# Antibody variants against a DUF2795 domain-containing protein

The target was a DUF2795 domain-containing protein from Streptosporangiales: MTDHAVRDELQQAIDEAFRGRDRVAMREVYSAVSQHVNLPADVLTHLNELPEGDYSRQGLARAINEVITRRGEQDSLGLLDVPAGSESREPGA

The starting antibody Fv, numbered sequentially along each chain, was: VH: EVQLVESGGGLVQPGGSLRLSCAASGFTFSIYWMNWVRQAPGKGLEWVGQIYTEAFDYTTHYAESVKGRFTISRDDSKNSLYLQMNSLKTEDTAVYYCARLGYAHNEGLDYWGQGTTVTVSS VL: DIVMTQTPLSLSVTPGQPASISCKSSQSEFEELLFLFLNWVLQKPGQSPQRLIYEATKRASGVPDRFSGSGSGTDFTLKISRVEAEDVGVYYCMQVIFRITFGQGTKLEIK

Here is the predicted structure of the unmutated complex.
């Protein structure tokens, strides 16, 4: 049973943006997500609610999860996996 | 009802400083990203900068034309937004608007204040 | 930075006639999704700006249905089906992606 297919594809797009890198600019995340043509266009509105800047993998996942939770979508969309590690705030984290 | 009221405008000489305030009411100020937008006489609208919420450490962004000279801050306990303007130039002459970014940001700048006028002249 | 280009910059219309204003975004990525971030703002003479259209096509509360927005990719259009005297002012497109960028404005006048 696939009940979070959109979240899983978003997770994959984020993983692609971080390939070979510890930090990415939000514009690079937009680029990766836009290449996933089956993702709903509404996914980009989640990214647009985050600050411009460079993100660690952990920081980005936490920030997107905050938007998902703020919208009440934690059951319908699901939450991203947050990698283990130190807390990181962009860019001054 | 949502209200935004700017104040602090006036006449200032080039190189001077001025601080603008925006008093917010009718909504939960602390959860909204806030913006300054200006309009020079006879010209179009120009975004000046934006300040985030506490969740994002009150991070700010600025238009290149004002970066390094202007500082946006907020005091959520007073429902107030501020614009500190230093090293003012004649091209900073404008009406300055306080504008709220919608809670869903794709809804744009959904409420604007009445504006306060800054004149930078010798 | 993103540039929003409006045409025409000035428009003179007989009351009751249609008007059309175009806006082009210089954003070259995510073109199929740009409509989500496209807004139209109206500034009437002597007034503060006010939101007119968001998400390219959705009217803000209180905006008459004679106003409609459309577009795809980087090209967007605001149409007024029948211009009224109260519609005079300057119309701006703006894009809300990371930062806020305005077009140059289109001044609408009644002739």
């Amino acid at each position: 049973m696939t009940d979070h297919a959109v979240r899983d594809e978003l997770q994959q797009a984020i993983d692609e943006a971080f390939r070979g890198r510890d930090r990415v600019a939000m514009r690079e995340v937009y680029s990766a997500v836009s290449q996933h043509v089956n993702l709903p266009a509404d996914v980009l509105t989640h990214l647009n609610e985050l600050p411009e800047g460079d993100y660690s993998r952990q920081g980005l996942a936490r920030a997107i999860n905050e938007v998902i939770t703020r919208r009440g979508e934690q059951d319908s969309l699901g939450l991203l996996d947050v990698p283990a590690g130190s807390e990181s705030r962009e860019p001054g984290a | 009802e949502v209200q935004l009221v700017e104040s602090g405008g006036g006449l200032v000489q080039p190189g001077g400083s001025l601080r603008l305030s925006c008093a917010a009411s009718g909504f939960t100020f602390s959860i909204y990203w806030m913006n300054w937008v200006r309009q020079a006489p006879g010209k179009g609208l120009e975004w000046v900068g934006q300040i985030y919420t506490e969740a994002f450490d009150y991070t700010t962004h600025y238009a290149e034309s004002v970066k390094g000279r202007f500082t946006i801050s907020r005091d959520d306990s007073k429902n107030s937004l501020y614009l500190q303007m230093n090293s003012l130039k004649t091209e900073d002459t404008a009406v300055y608007y306080c504008a709220r970014l919608g809670y869903a940001h794709n809804e744009g700048l959904d409420y604007w204040g009445q504006g306060t006028t800054v004149t930078v002249s010798s | 930075d993103i540039v929003m280009t409006q045409t025409p910059l000035s428009l003179s219309v007989t009351p009751g006639q249609p008007a059309s204003i175009s806006c082009k975004s210089s954003q070259s990525e995510f073109e199929e999704l740009l409509f989500l971030f496209l807004n139209w703002v109206l500034q009437k003479p002597g007034q503060s700006p006010q939101r007119l259209i968001y998400e390219a096509t959705k009217r803000a509360s209180g905006v008459p249905d004679r106003f409609s927005g459309s577009g795809s990719g980087t090209d967007f259009t605001l149409k007024i089906s029948r211009v009224e005297a109260e519609d005079v002012g300057v119309y701006y497109c703006m894009q809300v992606i990371f930062r806020i960028t305005f077009g140059q404005g289109t001044k609408l006048e009644i002739k």

All structures and outcomes were computed rather than measured, with each effect judged by comparing predicted interfaces.

## The loops around target P51 and Y30

Trial 1 combined heavy F56N in CDR-H2 with light I97P in CDR-L3, and predicted binding was weaker. Heavy F56 had rested on target L50 and P51, and light I97 on target Y30. The variant could not be placed reliably. Lost hydrophobic contact or a loop distorted by proline could have been responsible.

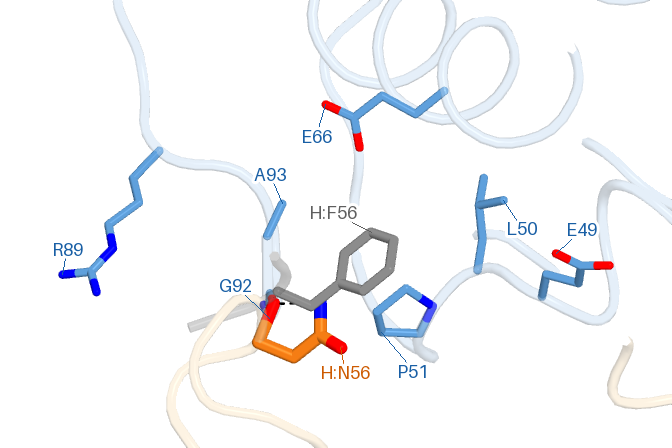
Heavy F56N near target L50, P51 and E66, with the old side chain gray, the new one orange and target residues blue. In every panel, a dashed line is a polar contact in that particular model; the discussion ignores those that don't recur across predictions.

Trial 2 paired heavy Y52W with heavy D57Q and underperformed the starting design in silico. Heavy Y52 had lain against target P51, while heavy D57 had no lasting contact. The variant's position was uncertain, leaving the cause unclear, and the starting design remained the running best.

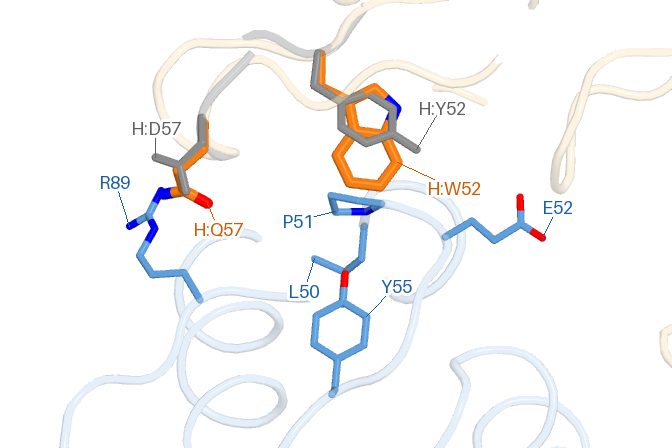
Heavy Y52W and D57Q, overlaid on the earlier design's pose, near target L50, P51 and E52.

## The surface around target N48 and E49

In trial 3, light F37L in CDR-L1 improved predicted binding. The phenylalanine had touched target Y30, L44, T45 and N48, whereas leucine reached only N48. Light L33 gained contact with target T45, and light F98 lost target R27. The smaller side chain may have let its neighbours settle better against the helix. This change was carried forward.

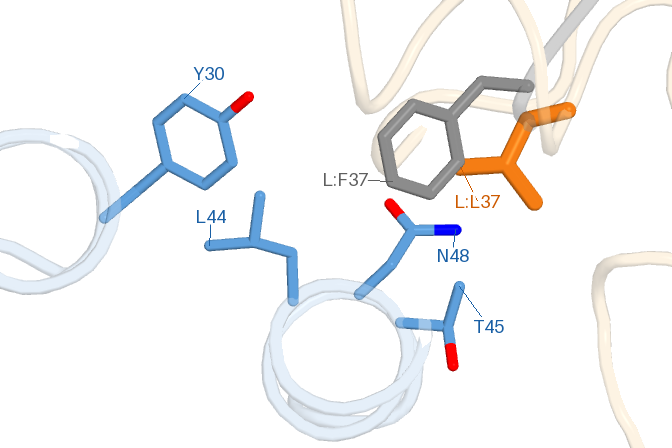
Light F37L beside target Y30, L44, T45 and N48.

Trial 4 tried light L37R, and the modelled interaction got much weaker. Leucine had sat against target N48, but with arginine no dependable arrangement emerged. A long, charged side chain was probably hard to accommodate so close to the helix, and leucine stayed.

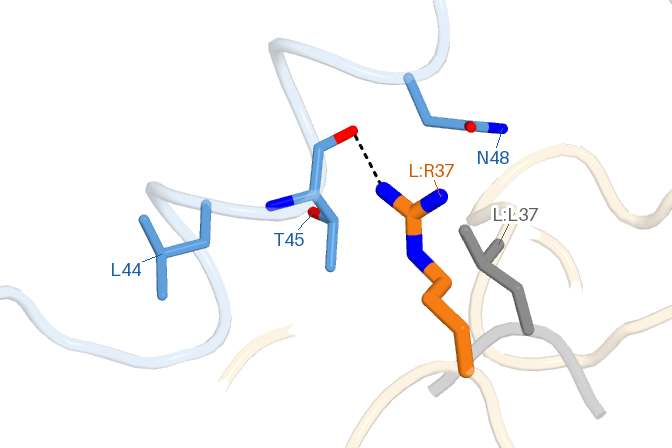
Light L37R beside target L44, T45 and N48.

With heavy W33Y in CDR-H1, trial 5 outperformed the running best in silico by a wide margin. Tryptophan had covered target E49, L50 and P51. Tyrosine stayed against E49, hydrogen-bonded to its backbone and reached target R70. Heavy Y52, A55 and F56 gained contacts with target L50, E66 and A63, respectively, although heavy Y103 lost its packing against R70. The slimmer ring and its hydroxyl plausibly supplied a polar anchor while letting CDR-H2 approach. This variant became the running best.

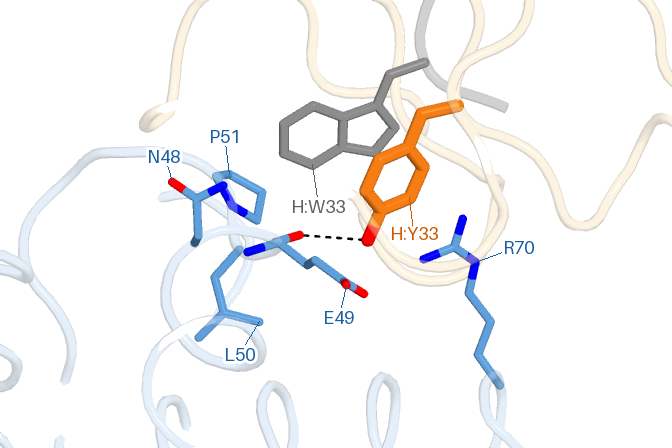
Heavy W33Y among target E49, L50, P51 and R70.

Trial 6 introduced heavy H105R in CDR-H3, which reduced predicted binding. Histidine had hydrogen-bonded to both the backbone and side chain of target N48. Arginine merely leaned on N48, though its own backbone still bonded to target E49. Among other shifts, heavy N106 lost a hydrogen bond to target D42. Arginine was probably too long to reproduce the close polar fit.

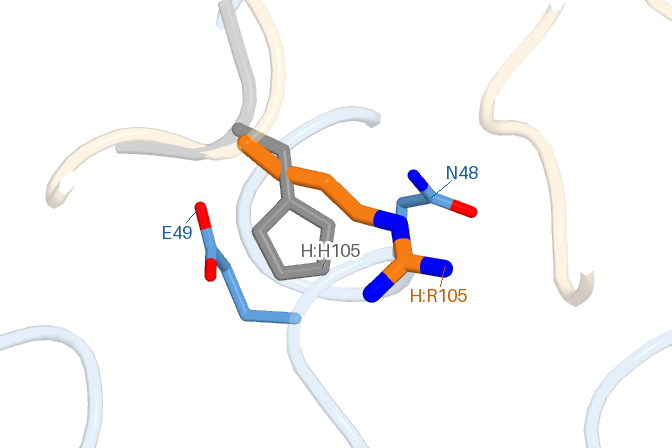
Heavy H105R next to target N48 and E49.

Predicted binding was essentially unchanged by light F98Y in trial 7. In CDR-L3, phenylalanine had contacted target M26, N48 and E52, whereas tyrosine lay against target Y30. Both used their backbone to hydrogen-bond to N48, suggesting that this bond mattered more than the ring's placement. The running best kept phenylalanine.

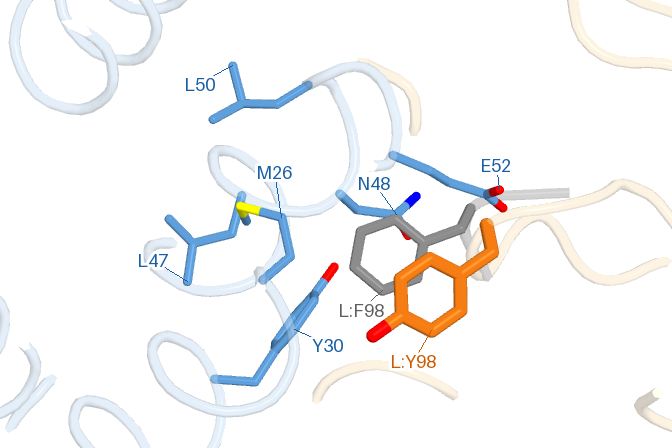
Light F98Y among target M26, Y30, N48 and E52.

## The CDR-H1 edge near target R70

Trial 8, heavy Y32D, weakened the modelled interaction. Neither residue held a persistent contact with the target, and the shifts at light E32 and F98 offered no clear explanation. The tyrosine may have supported the loop that presented heavy Y33, and it was retained.

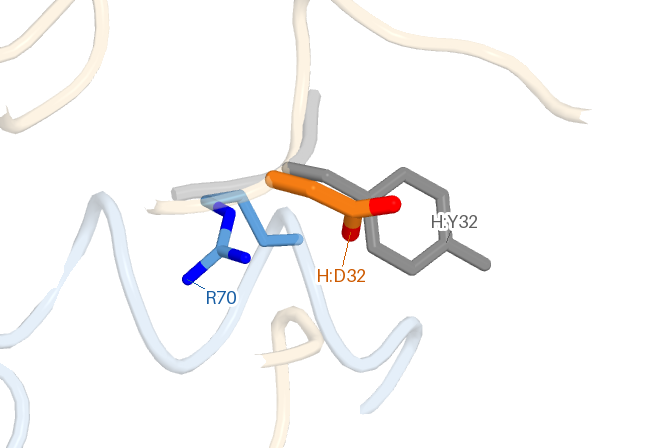
Heavy Y32D with target R70.

Heavy I31L, in trial 9, left predicted binding about the same. Both side chains only grazed target R70, while heavy Y103 shifted its packing from target R71 to R70. Exchanging similar hydrophobic residues at this edge seemed to matter little, and the change was not kept.

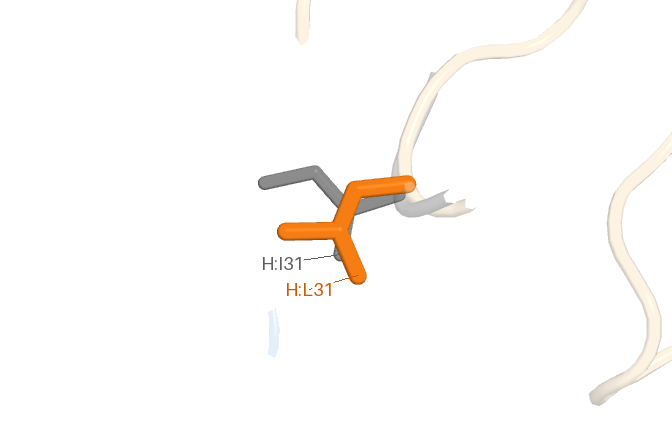
Heavy I31L, with no target residue close enough to be drawn.

## CDR-H3 and the light chain along target T45 to E52

Trial 10 tested heavy H105N, which performed on a par with the running best in silico. Asparagine preserved the hydrogen bond to the backbone of target N48 and the contacts with target E49, giving up the bond to the N48 side chain. Since arginine had lost both N48 bonds, a compact residue able to bond to that backbone appeared sufficient. Histidine stayed.

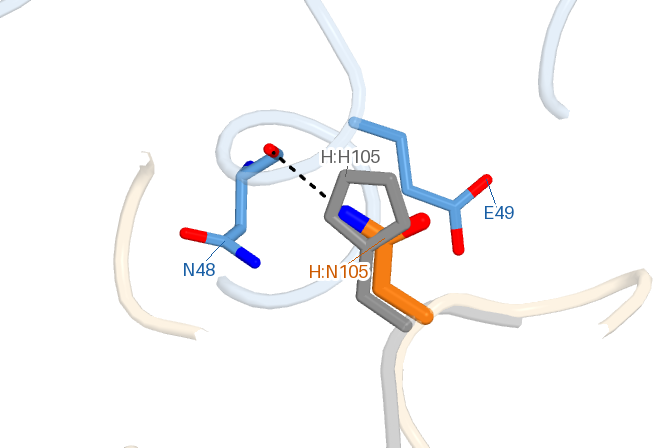
Heavy H105N next to target N48 and E49.

In trial 11, light F98N made no appreciable difference to predicted binding. The ring's contacts with target M26, N48 and E52 disappeared, but the backbone hydrogen bond to N48 survived, as it had with tyrosine. New contacts, including a hydrogen bond from heavy N106 to target T45, may also have compensated. The change was not carried forward.

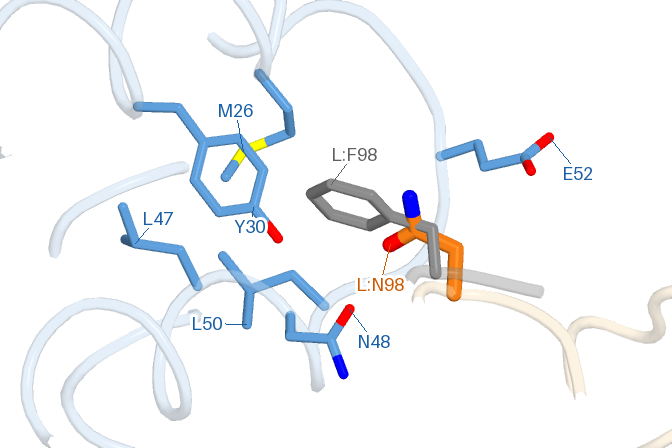
Light F98N among target M26, Y30, N48 and E52.

Trial 12 combined heavy E107Y with light L33M, and the modelled interaction got stronger. Heavy E107 had lacked a stable partner on the target, whereas tyrosine lay against target T45 and E49 and hydrogen-bonded to E49 and R71. Light M33 kept leucine's contacts with target Y30, L44 and T45 and added N48.

The bonding of CDR-H3 also shifted: the backbone of heavy A104 bonded to target E49, while heavy H105 lost bonds to target N48 and E49, and heavy Y103 lost one to target R70. Removing a negative charge near E49, adding tyrosine's contacts or extending a flexible methionine could each have helped, but neither change was tested alone. Both entered the running best.

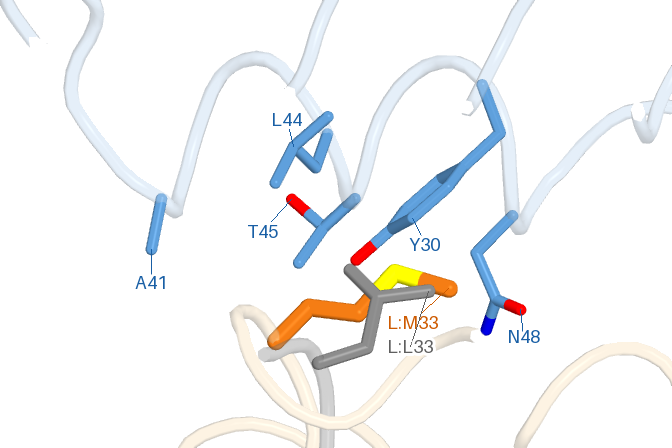
Light L33M beside target Y30, L44, T45 and N48.

After heavy A104G in trial 13, predicted binding was about the same. Glycine kept the backbone hydrogen bond to target E49 but lost alanine's contact with target R71. Heavy Y107 also lost its bond to R71 and its contact with target T45, suggesting that these were dispensable here. Alanine was retained.

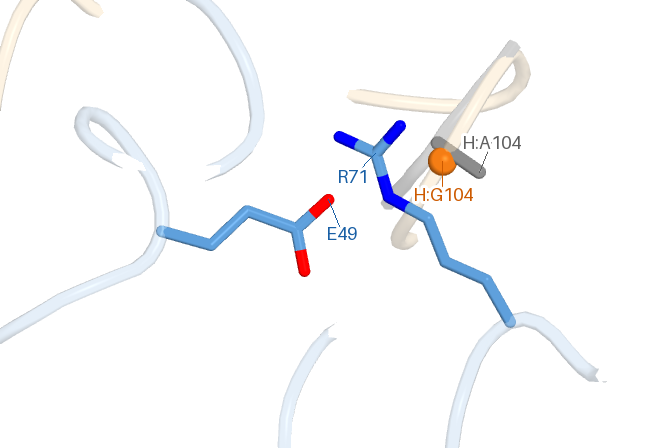
Heavy A104G near target E49 and R71.

Trial 14, light L37Y, underperformed the running best in silico. Tyrosine touched target T45 and N48, just as leucine did by this stage. However, light F30 and E32 lost hydrogen bonds to target Y30, and light M33 lost contact with N48. Together with the earlier phenylalanine, this suggested that an aromatic ring here crowded the surrounding loop.

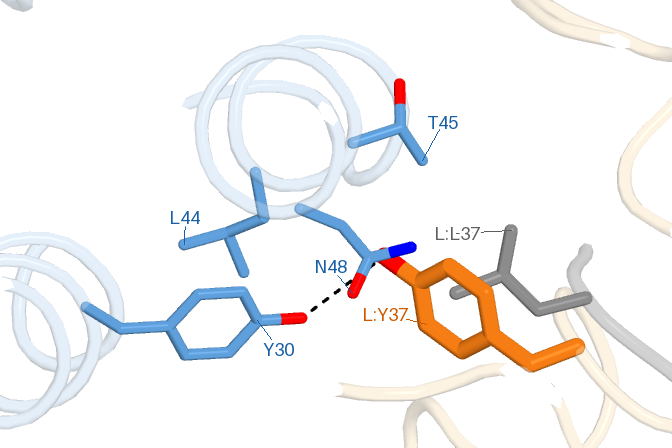
Light L37Y beside target Y30, L44, T45 and N48.

Light R99H in trial 15 left the modelled interaction roughly level. Arginine had formed a salt bridge with target E52, while histidine found no steady partner, and heavy H61 lost its hydrogen bond to the E52 backbone. The contacts did not explain why these losses cost so little. Arginine stayed.

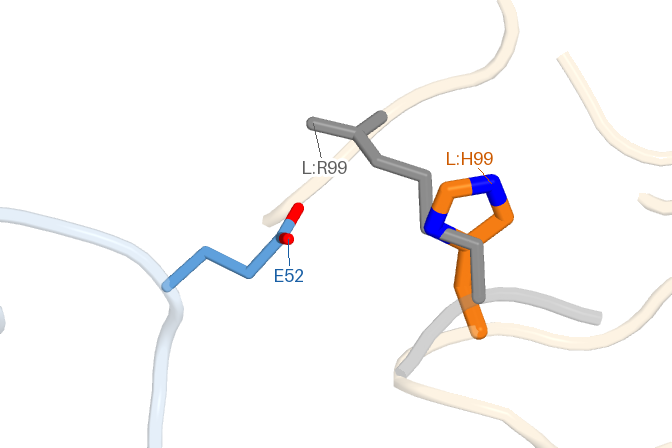
Light R99H near target E52.

## The whole interface

The best design overall came from trial 12 and carried heavy W33Y and E107Y with light L33M and F37L. Its predicted binding was much stronger than that of the starting design, and its interface was modelled with confidence.

Its sequence was: VH: EVQLVESGGGLVQPGGSLRLSCAASGFTFSIYYMNWVRQAPGKGLEWVGQIYTEAFDYTTHYAESVKGRFTISRDDSKNSLYLQMNSLKTEDTAVYYCARLGYAHNYGLDYWGQGTTVTVSS VL: DIVMTQTPLSLSVTPGQPASISCKSSQSEFEEMLFLLLNWVLQKPGQSPQRLIYEATKRASGVPDRFSGSGSGTDFTLKISRVEAEDVGVYYCMQVIFRITFGQGTKLEIK

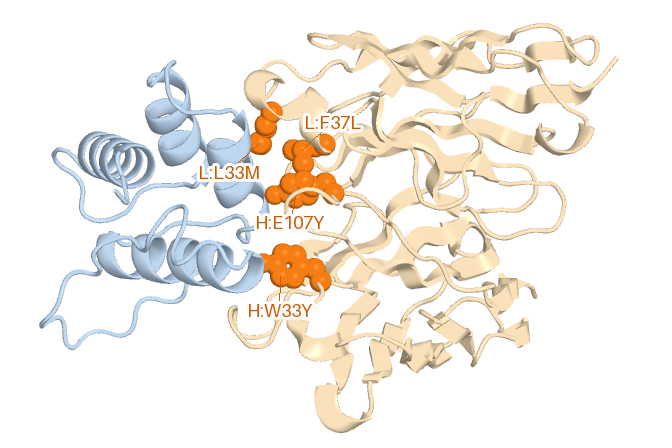
The whole final complex, with the target pale blue, the binder pale orange and side chains that differ from the start as orange spheres.

The predictions favored a binder anchored around target N48 and E49. The clearest preferences were tyrosine at heavy 33, bonding to the E49 backbone, and a medium-sized aliphatic residue, leucine, at light 37. Heavy Y107 and light M33 were favored as a pair. Aromatic heavy Y52 and F56 covered target L50 and P51, although neither was varied alone. Light 98 and heavy 104 hydrogen-bonded through their backbones and tolerated the substitutions tried, while heavy 105 suited a compact polar residue, histidine or asparagine.

The predictions disfavored aromatic rings or arginine at light 37, tryptophan at heavy 33, arginine at heavy 105 and aspartate at heavy 32. They also went against heavy F56N with light I97P, and heavy Y52W with heavy D57Q. On this surface, they favored side chains that fitted their space and placed hydrogen bonds well over those that simply added bulk.